# Side-chain changes in a minibinder against a Clostridium thioredoxin family protein

The target is a thioredoxin family protein from Clostridium: MGIGSFYLARVHGNSKENNEIPTTSKVKILLDINKESLAEKIENKESFLVYIGRPSCPDCRKFTPKLEKKLTDTNKQILYYNTEVRASKKQEMRVYLNSLGIKSVPTIMVVSKGNVEKVYDCSVESQSEEIMNTLGGKIK

The starting design is an 87-residue minibinder: QPLTYRQLFFLKAKAFIEQMAAAGFDLDDPKQLFTPEIIEIMRQLIKEALAESPDANVPPWNDEPDEPSEEDVKEDLLDFIKKVRNQ

In silico complex, binder last:
């Protein structure tokens, strides 16, 4: 079981490397997801983590680089819900995310079998440290 | 059933787009569409649609005003022009 099951954002394969392929294709760390896909994953009872944030948020600008470094160092990825959506979709996005218990960014949400298990307010240092340690998975 | 925010915003924007076309605006010319005046009108229509919608009491997140960016408003304007033309 373990914490690794929360990272099943890496869905389609293994991390086989092909030494024939130019290595300039950097694996994206933040895997974009929209509202419809997120809702579908929850409806389908999936287990995953999702980072909810936006580039214009000062706290996100502090947190995102730390998250990306941690995931890069551990060869992991995370779903990313960018809340900078077109104006016509903003209100329904707020209503939807509020219904999941999300009222601020940066936030990491843990979903287990379609249920929101935990919401980390990553602007709060202790919560940020807790999720970052969890994402590391490896002690030491 | 009451209209949602998105439906209200589209209806208000449609009326504005039709007024622009009747006034001779070239709806295919970004220089005519993306003036500060038109962007501000679109922002005003957003405020009206939010106030009239069933979810008017759901606030923006964080301490910062969650005013839509100019780019996000432009994307809606282009999308709505397509819908008005039945593209």
């Amino acid at each position: 079981m373990g914490i690794g099951s929360f990272y099943l954002a890496r869905v389609h394969g293994n991390s086989k490397e092909n030494n024939e392929i130019p290595t300039t294709s950097k694996v994206k760390i933040l895997l974009d997801i929209n509202k419809e896909s997120l809702a579908e994953k929850i409806e389908n009872k999936e287990s995953f983590l999702v980072y909810i944030g936006r580039p214009s948020c000062p706290d996100c600008r502090k947190f995102t680089p730390k998250l990306e470094k941690k995931l890069t160092d551990t060869n992991k990825q995370i779903l990313y819900y960018n809340t900078e959506v077109r104006a016509s979709k903003k209100q329904e996005m707020r209503v939807y995310l509020n219904s999941l218990g999300i009222k601020s960014v940066p936030t990491i949400m843990v979903v287990s079998k379609g249920n929101v298990e935990k919401v980390y307010d990553c602007s709060v240092e202790s919560q940020s440290e807790e999720i970052m340690n969890t994402l590391g998975g490896k002690i030491k | 059933q009451p209209l949602t925010y998105r439906q209200l915003f589209f209806l208000k924007a449609k009326a504005f787009i039709e007024q622009m076309a009747a006034a001779g605006f070239d709806l295919d010319d970004p220089k005519q569409l993306f003036t500060p005046e038109i962007i501000e009108i679109m922002r005003q229509l957003i405020k009206e649609a939010l106030a009239e919608s069933p979810d008017a009491n759901v606030p923006p997140w964080n301490d910062e005003p969650d005013e839509p960016s100019e780019e996000d408003v432009k994307e809606d304007l282009l999308d709505f022009i397509k819908k008005v033309r039945n593209q």

The site centres on a helical stretch of the target from A87 to N98, which mixes small and hydrophobic side chains with charged ones such as K89, E92 and R94. Target loops add R54, R86 and the segment from I102 to V105. The binder faces this surface with three helices and the long loop between helices 2 and 3.

All structures and outcomes here are computed, and none has been confirmed by experiment. Each step changes the running best, which at first is the starting design.

## Step 1: V58K

V58, in the binder's long loop, rests against target R94 and V95, and its backbone hydrogen-bonds to Q91. The binder with V58K should bind the target far less avidly than the running best. The variant has no reliable pose, but a likely problem is that lysine replaces a compact hydrophobic group with a positive charge beside target R94. V58 stays.

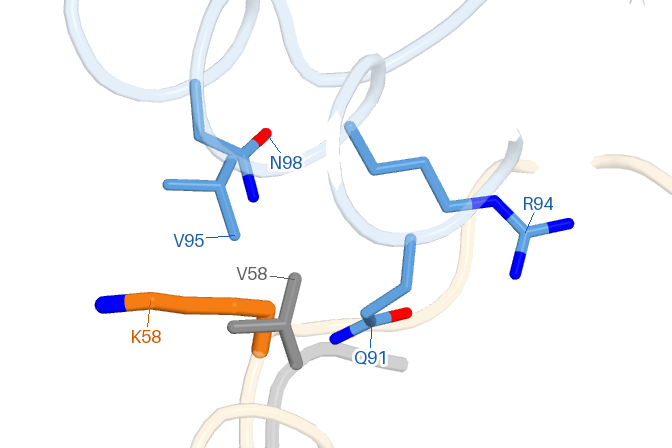
V58K, with the old side chain in gray, the new one in orange, and target Q91, R94, V95 and N98 in blue. Each close-up shows one of several predicted models, with close polar atoms joined by dashes; the text counts only contacts that most of the models share.

## Step 2: F80H

F80, in binder helix 3, only grazes target S88. If F80H were made, binding would probably be severely compromised, so the change is dropped. The variant cannot be placed with confidence, and so slight a contact does not explain the loss. The phenyl ring may support the binder's own fold in a way that the more polar histidine cannot.

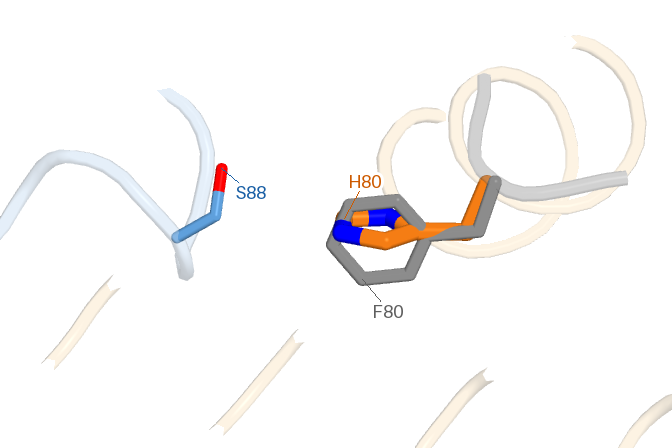
F80H laid onto the earlier design's pose, with target S88.

## Step 3: R6K

R6, in binder helix 1, touches target S88 and K89 and forms a salt bridge with E92, although its charge lies close to that of K89. Against the running best, R6K is predicted to leave a poorer binder. No dependable pose emerges. Lysine keeps the charge, so arginine's reach or its broad hydrogen-bonding group may matter here. R6 stays.

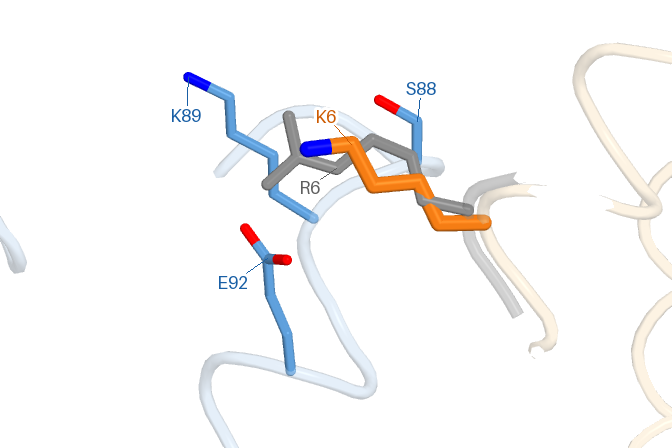
R6K beside target S88, K89 and E92.

## Step 4: P60D

P60, in the binder loop, lies against target R94. If the binder undergoes P60D, its complex with the target is expected to form far less readily, and the change is set aside. The new contacts are uncertain. Proline restricts the backbone and offers a nonpolar ring, and aspartate plausibly gives up both advantages.

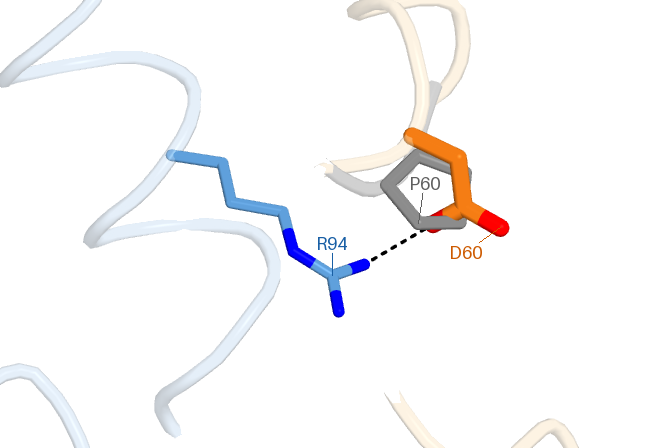
P60D beside target R94.

## Step 5: L50M+D76N

L50, in binder helix 2, touches target Q91. D76, in helix 3, sits against target R86, A87 and S88, hydrogen-bonding to the backbone of the latter two and to the S88 side chain. The binder with L50M+D76N should bind less avidly than the running best, so neither change is kept.

The pose is unresolved. A carboxylate suits the exposed backbone NH groups at the start of a helix, and neutral asparagine may serve them less well. However, the changes come together, so the loss cannot be assigned to either.

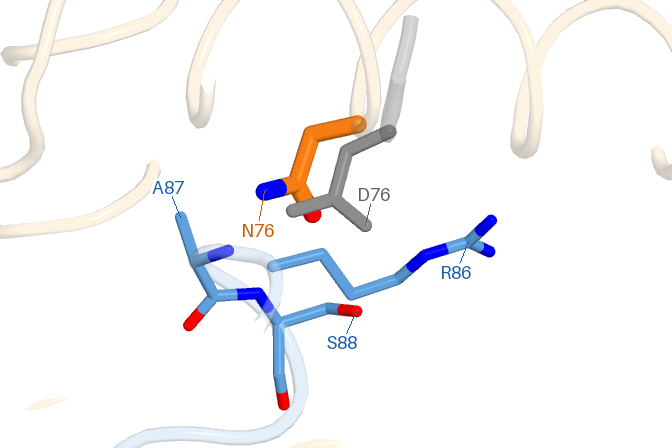
D76N laid onto the earlier design's pose, with target R86, A87 and S88.

## Step 6: R6N

Binder R6, still paired with target E92 and next to K89, now becomes a short, neutral amide. If R6N were made, binding would probably be compromised. There is no trustworthy pose to inspect, but asparagine cannot form a salt bridge and has less reach, either of which could account for the loss. R6 stays.

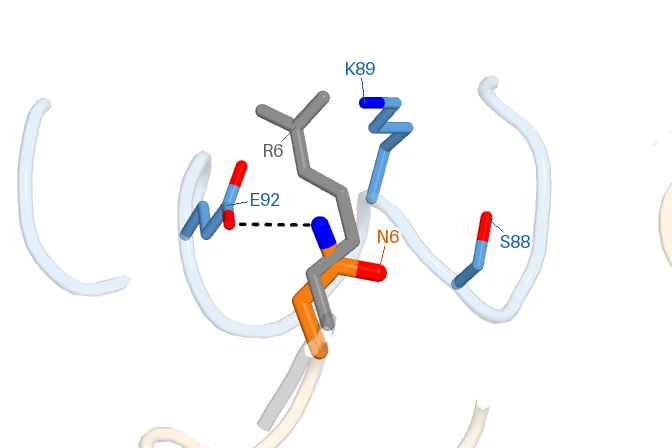
R6N with target S88, K89 and E92.

## Step 7: W61F

W61, in the binder loop, nestles among target T83, L97 and I102 to V105, and hydrogen-bonds to N98. Against the running best, W61F is predicted to give a better binder, and it is carried forward.

F61 touches target T83, R94, L97, K103 and V105, without the hydrogen bond. Nearby, binder N62 gains a backbone hydrogen bond to target R54 and contact with S104, while binder E64 also meets R54. The smaller ring may fit this largely hydrophobic patch in a way that lets the adjoining loop settle closer.

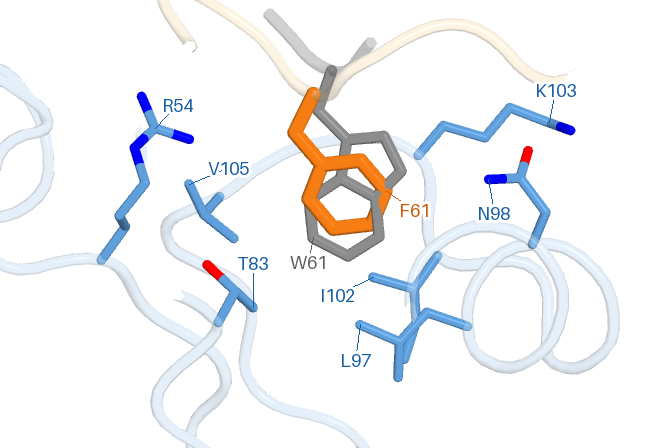
W61F among target R54, T83, L97, N98, I102, K103 and V105.

## Step 8: R6E

In the running best, binder R6 pairs with target E92 and touches the like-charged K89. If the binder undergoes R6E, the complex is expected to form about as readily, so the running best is unchanged. E6 forms a salt bridge with target K89 but lies near the like-charged E92. Each arrangement has an attraction and a repulsion, which probably makes the reversal an even trade.

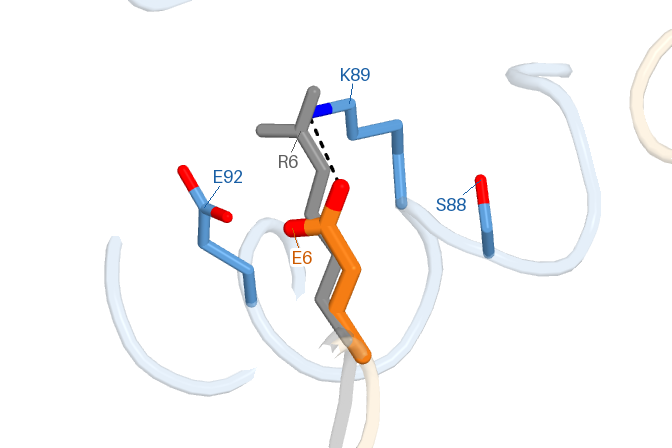
R6E near target S88, K89 and E92.

## Step 9: R6E+P59Q

The same reversal beside target K89 and E92 now accompanies a change at binder P59, a loop residue that only brushes target R94. The binder with R6E+P59Q should bind more avidly than the running best, and both changes are kept.

E6 again pairs with target K89, and Q59 scarcely reaches R94. Binder P60 regains contact with target R94, and F61 adds target I102 and S104. Since R6E alone makes little difference, the gain seems to need P59Q, by itself or together with E6. Removing this proline may let its neighbours seat better.

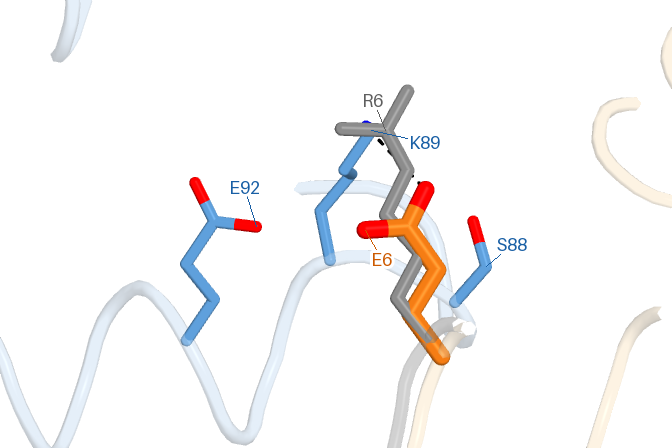
The R6E change of R6E+P59Q, with target S88, K89 and E92.

## Step 10: E6N

Binder E6 now lies against target K89 and forms a salt bridge with it. If E6N were made, binding would probably be greatly compromised, so E6 stays. N6 touches target E92 instead, and in helix 3, D72 loses contact with target R86 and D76 with target A87. As in step 6, a short, neutral residue seems poorly suited to this charged patch.

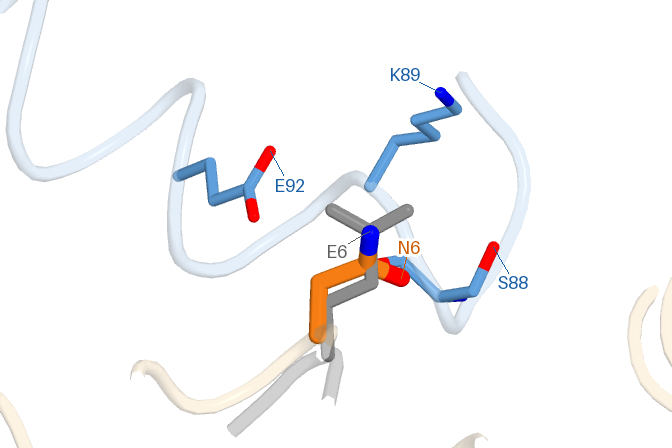
E6N with target S88, K89 and E92.

## Step 11: E6D

This change keeps the charge that binder E6 presents to target K89 but shortens the side chain by one methylene. Against the running best, E6D is predicted to leave a much poorer binder, and it is dropped.

D6 retains the salt bridge, yet binder Y5 and D76 lose their hydrogen bonds to the target A87 backbone, and D72 parts from target R86. Reaching K89 with a shorter arm may pull the binder out of position. Taken together, the variants here suggest that length and shape matter along with charge.

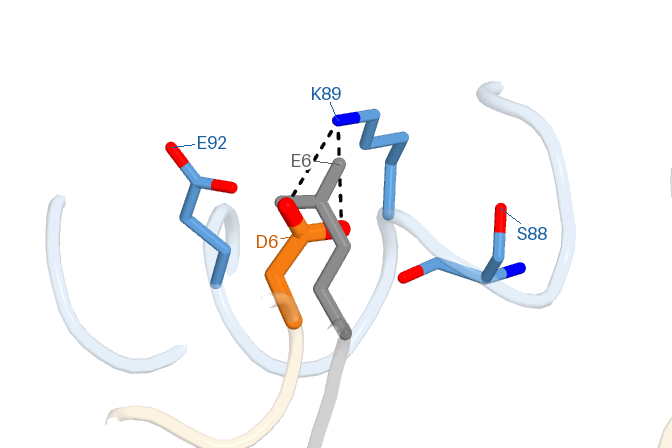
E6D with target S88, K89 and E92.

## Step 12: S69P

S69, in the binder loop just before helix 3, has no lasting contact with the target. If the binder undergoes S69P, the complex is expected to form more readily, and this variant becomes the running best.

P69 makes no steady contact either, while binder E64 loses touch with target R54, and D76 with target A87. The contacts therefore do not explain the gain. One possibility is that proline stiffens the loop in a shape suited to binding.

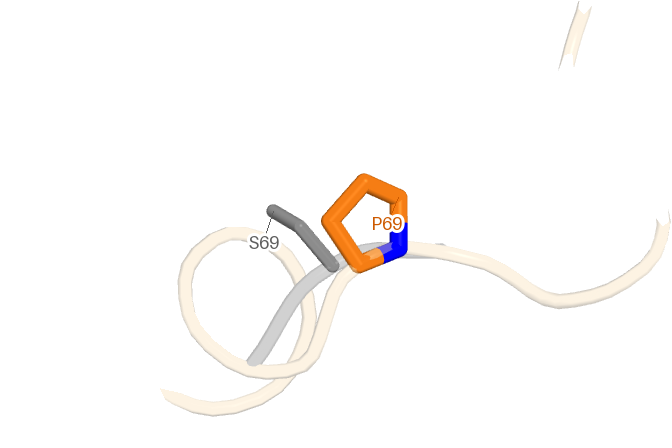
S69P, with no target residue close enough to be drawn.

## Step 13: P60D

Binder P60 rests on target R94 as in step 4, but both of its neighbours have since changed. The binder with P60D should bind far less avidly than the running best, so P60 stays.

This time D60 is seen to touch target R94 and form a salt bridge with it. Binder D63 also gains a backbone hydrogen bond to target R54, and D76 regains contact with target A87. Proline's control of the loop's shape is probably worth more than these additions.

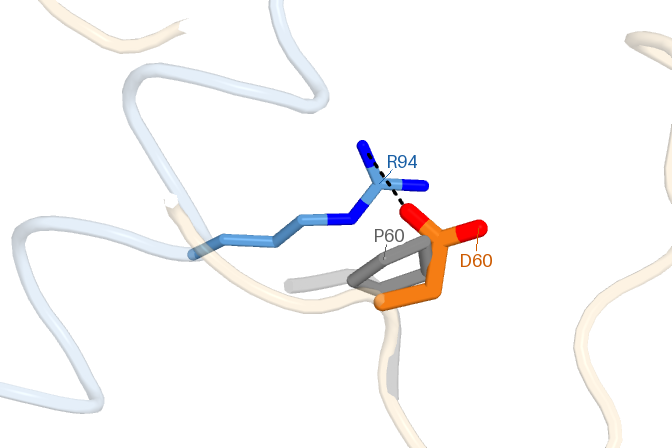
P60D next to target R94.

## Step 14: Y5T

Y5, in binder helix 1, lies across target A87, S88 and Q91 and hydrogen-bonds to the A87 backbone. If Y5T were made, binding would probably be about the same, and the running best keeps Y5. T5 touches only target Q91, but binder I46 now meets target A87, which may make up for the missing ring.

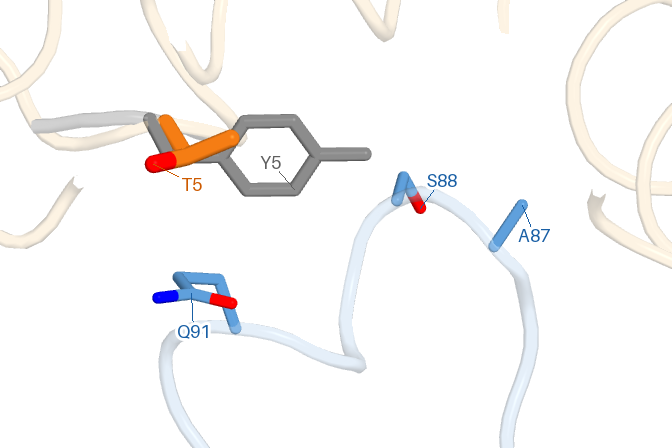
Y5T with target A87, S88 and Q91.

## Step 15: P68K

P68, in the binder loop, sits against target A87. Against the running best, P68K is predicted to leave a far poorer binder, and it is not kept. No reliable pose is found. A compact ring suits alanine's methyl group, whereas lysine may loosen the loop and bring an unwelcome positive charge near target R86.

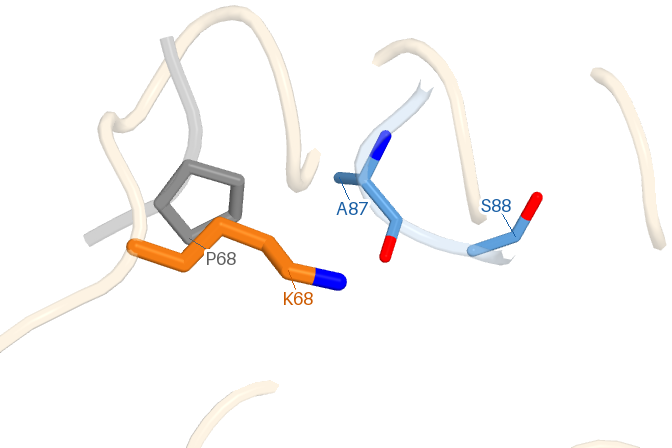
P68K beside target A87 and S88.

## Step 16: D55Y

D55, in the binder loop, touches target V95 and hydrogen-bonds through its backbone to Q91. If the binder undergoes D55Y, the complex is expected to form less readily, so D55 stays.

Y55 keeps the backbone bond and spreads over target Q91, E92 and V95. Binder Y5 gains contacts with target E92, and E64 with target R54. These extra contacts do not account for the loss, though the bulky ring may be awkward to accommodate.

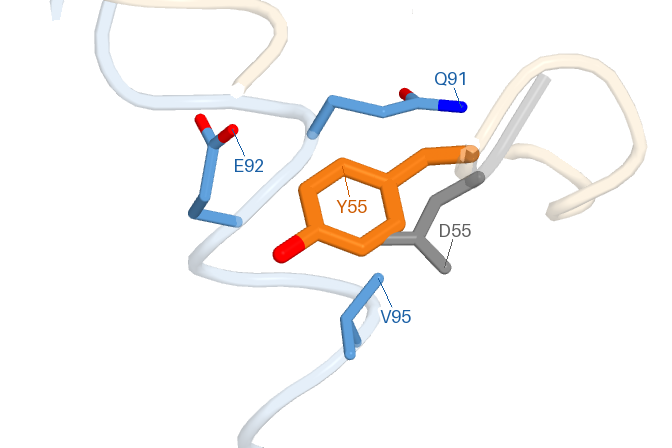
D55Y with target Q91, E92 and V95.

## Step 17: D55V

Binder D55, beside target Q91 and V95, now becomes a small hydrophobic residue. The binder with D55V should bind about as avidly as the running best, which remains unchanged. V55 keeps the backbone bond and touches both target residues, while binder Y5 and E6 gain backbone hydrogen bonds to target E92. Size appears to matter more than charge at position 55.

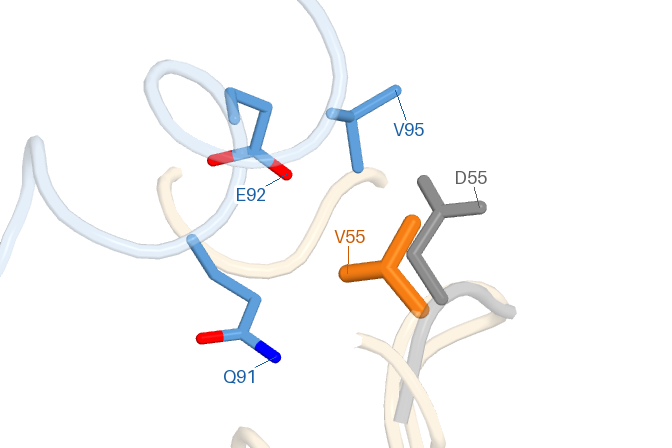
D55V with target Q91, E92 and V95.

## Step 18: L50F

L50, in binder helix 2, leans on target Q91. If L50F were made, binding would probably be compromised, so L50 stays. F50 touches the same target residue, leaving the loss unexplained by contacts. The larger, rigid ring may fit less comfortably than leucine.

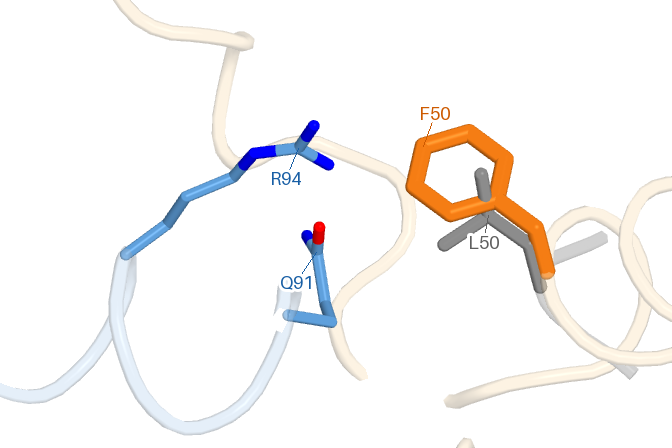
L50F beside target Q91 and R94.

## The overall best design

The overall best carries R6E+P59Q+W61F+S69P: QPLTYEQLFFLKAKAFIEQMAAAGFDLDDPKQLFTPEIIEIMRQLIKEALAESPDANVQPFNDEPDEPPEEDVKEDLLDFIKKVRNQ

It is predicted to bind far better than the starting design, and its interface is modelled with confidence.

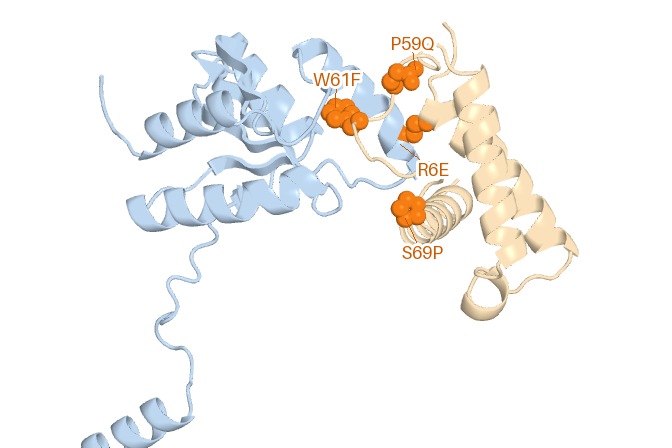
The whole final complex, with the target in pale blue, the binder in pale orange, and side chains that differ from the start as orange spheres.

## What this target wants from a binder

Around target R86 to S88, the favored design places acidic residues from helix 3: D76 hydrogen-bonds to the start of the target helix, and D79 pairs with R86. Binder P68 and F80 supply nonpolar contacts alongside. Opposite target K89 and E92, the predictions favor glutamate or arginine at binder position 6 over lysine, aspartate or asparagine.

In the binder loop, they favor V58 and P60 against target R94, and phenylalanine over tryptophan at position 61, against target L97 and I102 to V105. Binder N62 adds hydrogen bonds to target R54 and V105, and E64 forms salt bridges with target K90 and R94. Proline's value depends on position: it is favored at 60, 68 and 69, while glutamine is favored at 59 in the presence of E6.

The predictions tolerate threonine at binder position 5 and valine at 55. They argue against aromatic bulk at 50 or 55, histidine at 80, lysine at 58 or 68, and aspartate at 60, even when it makes a salt bridge.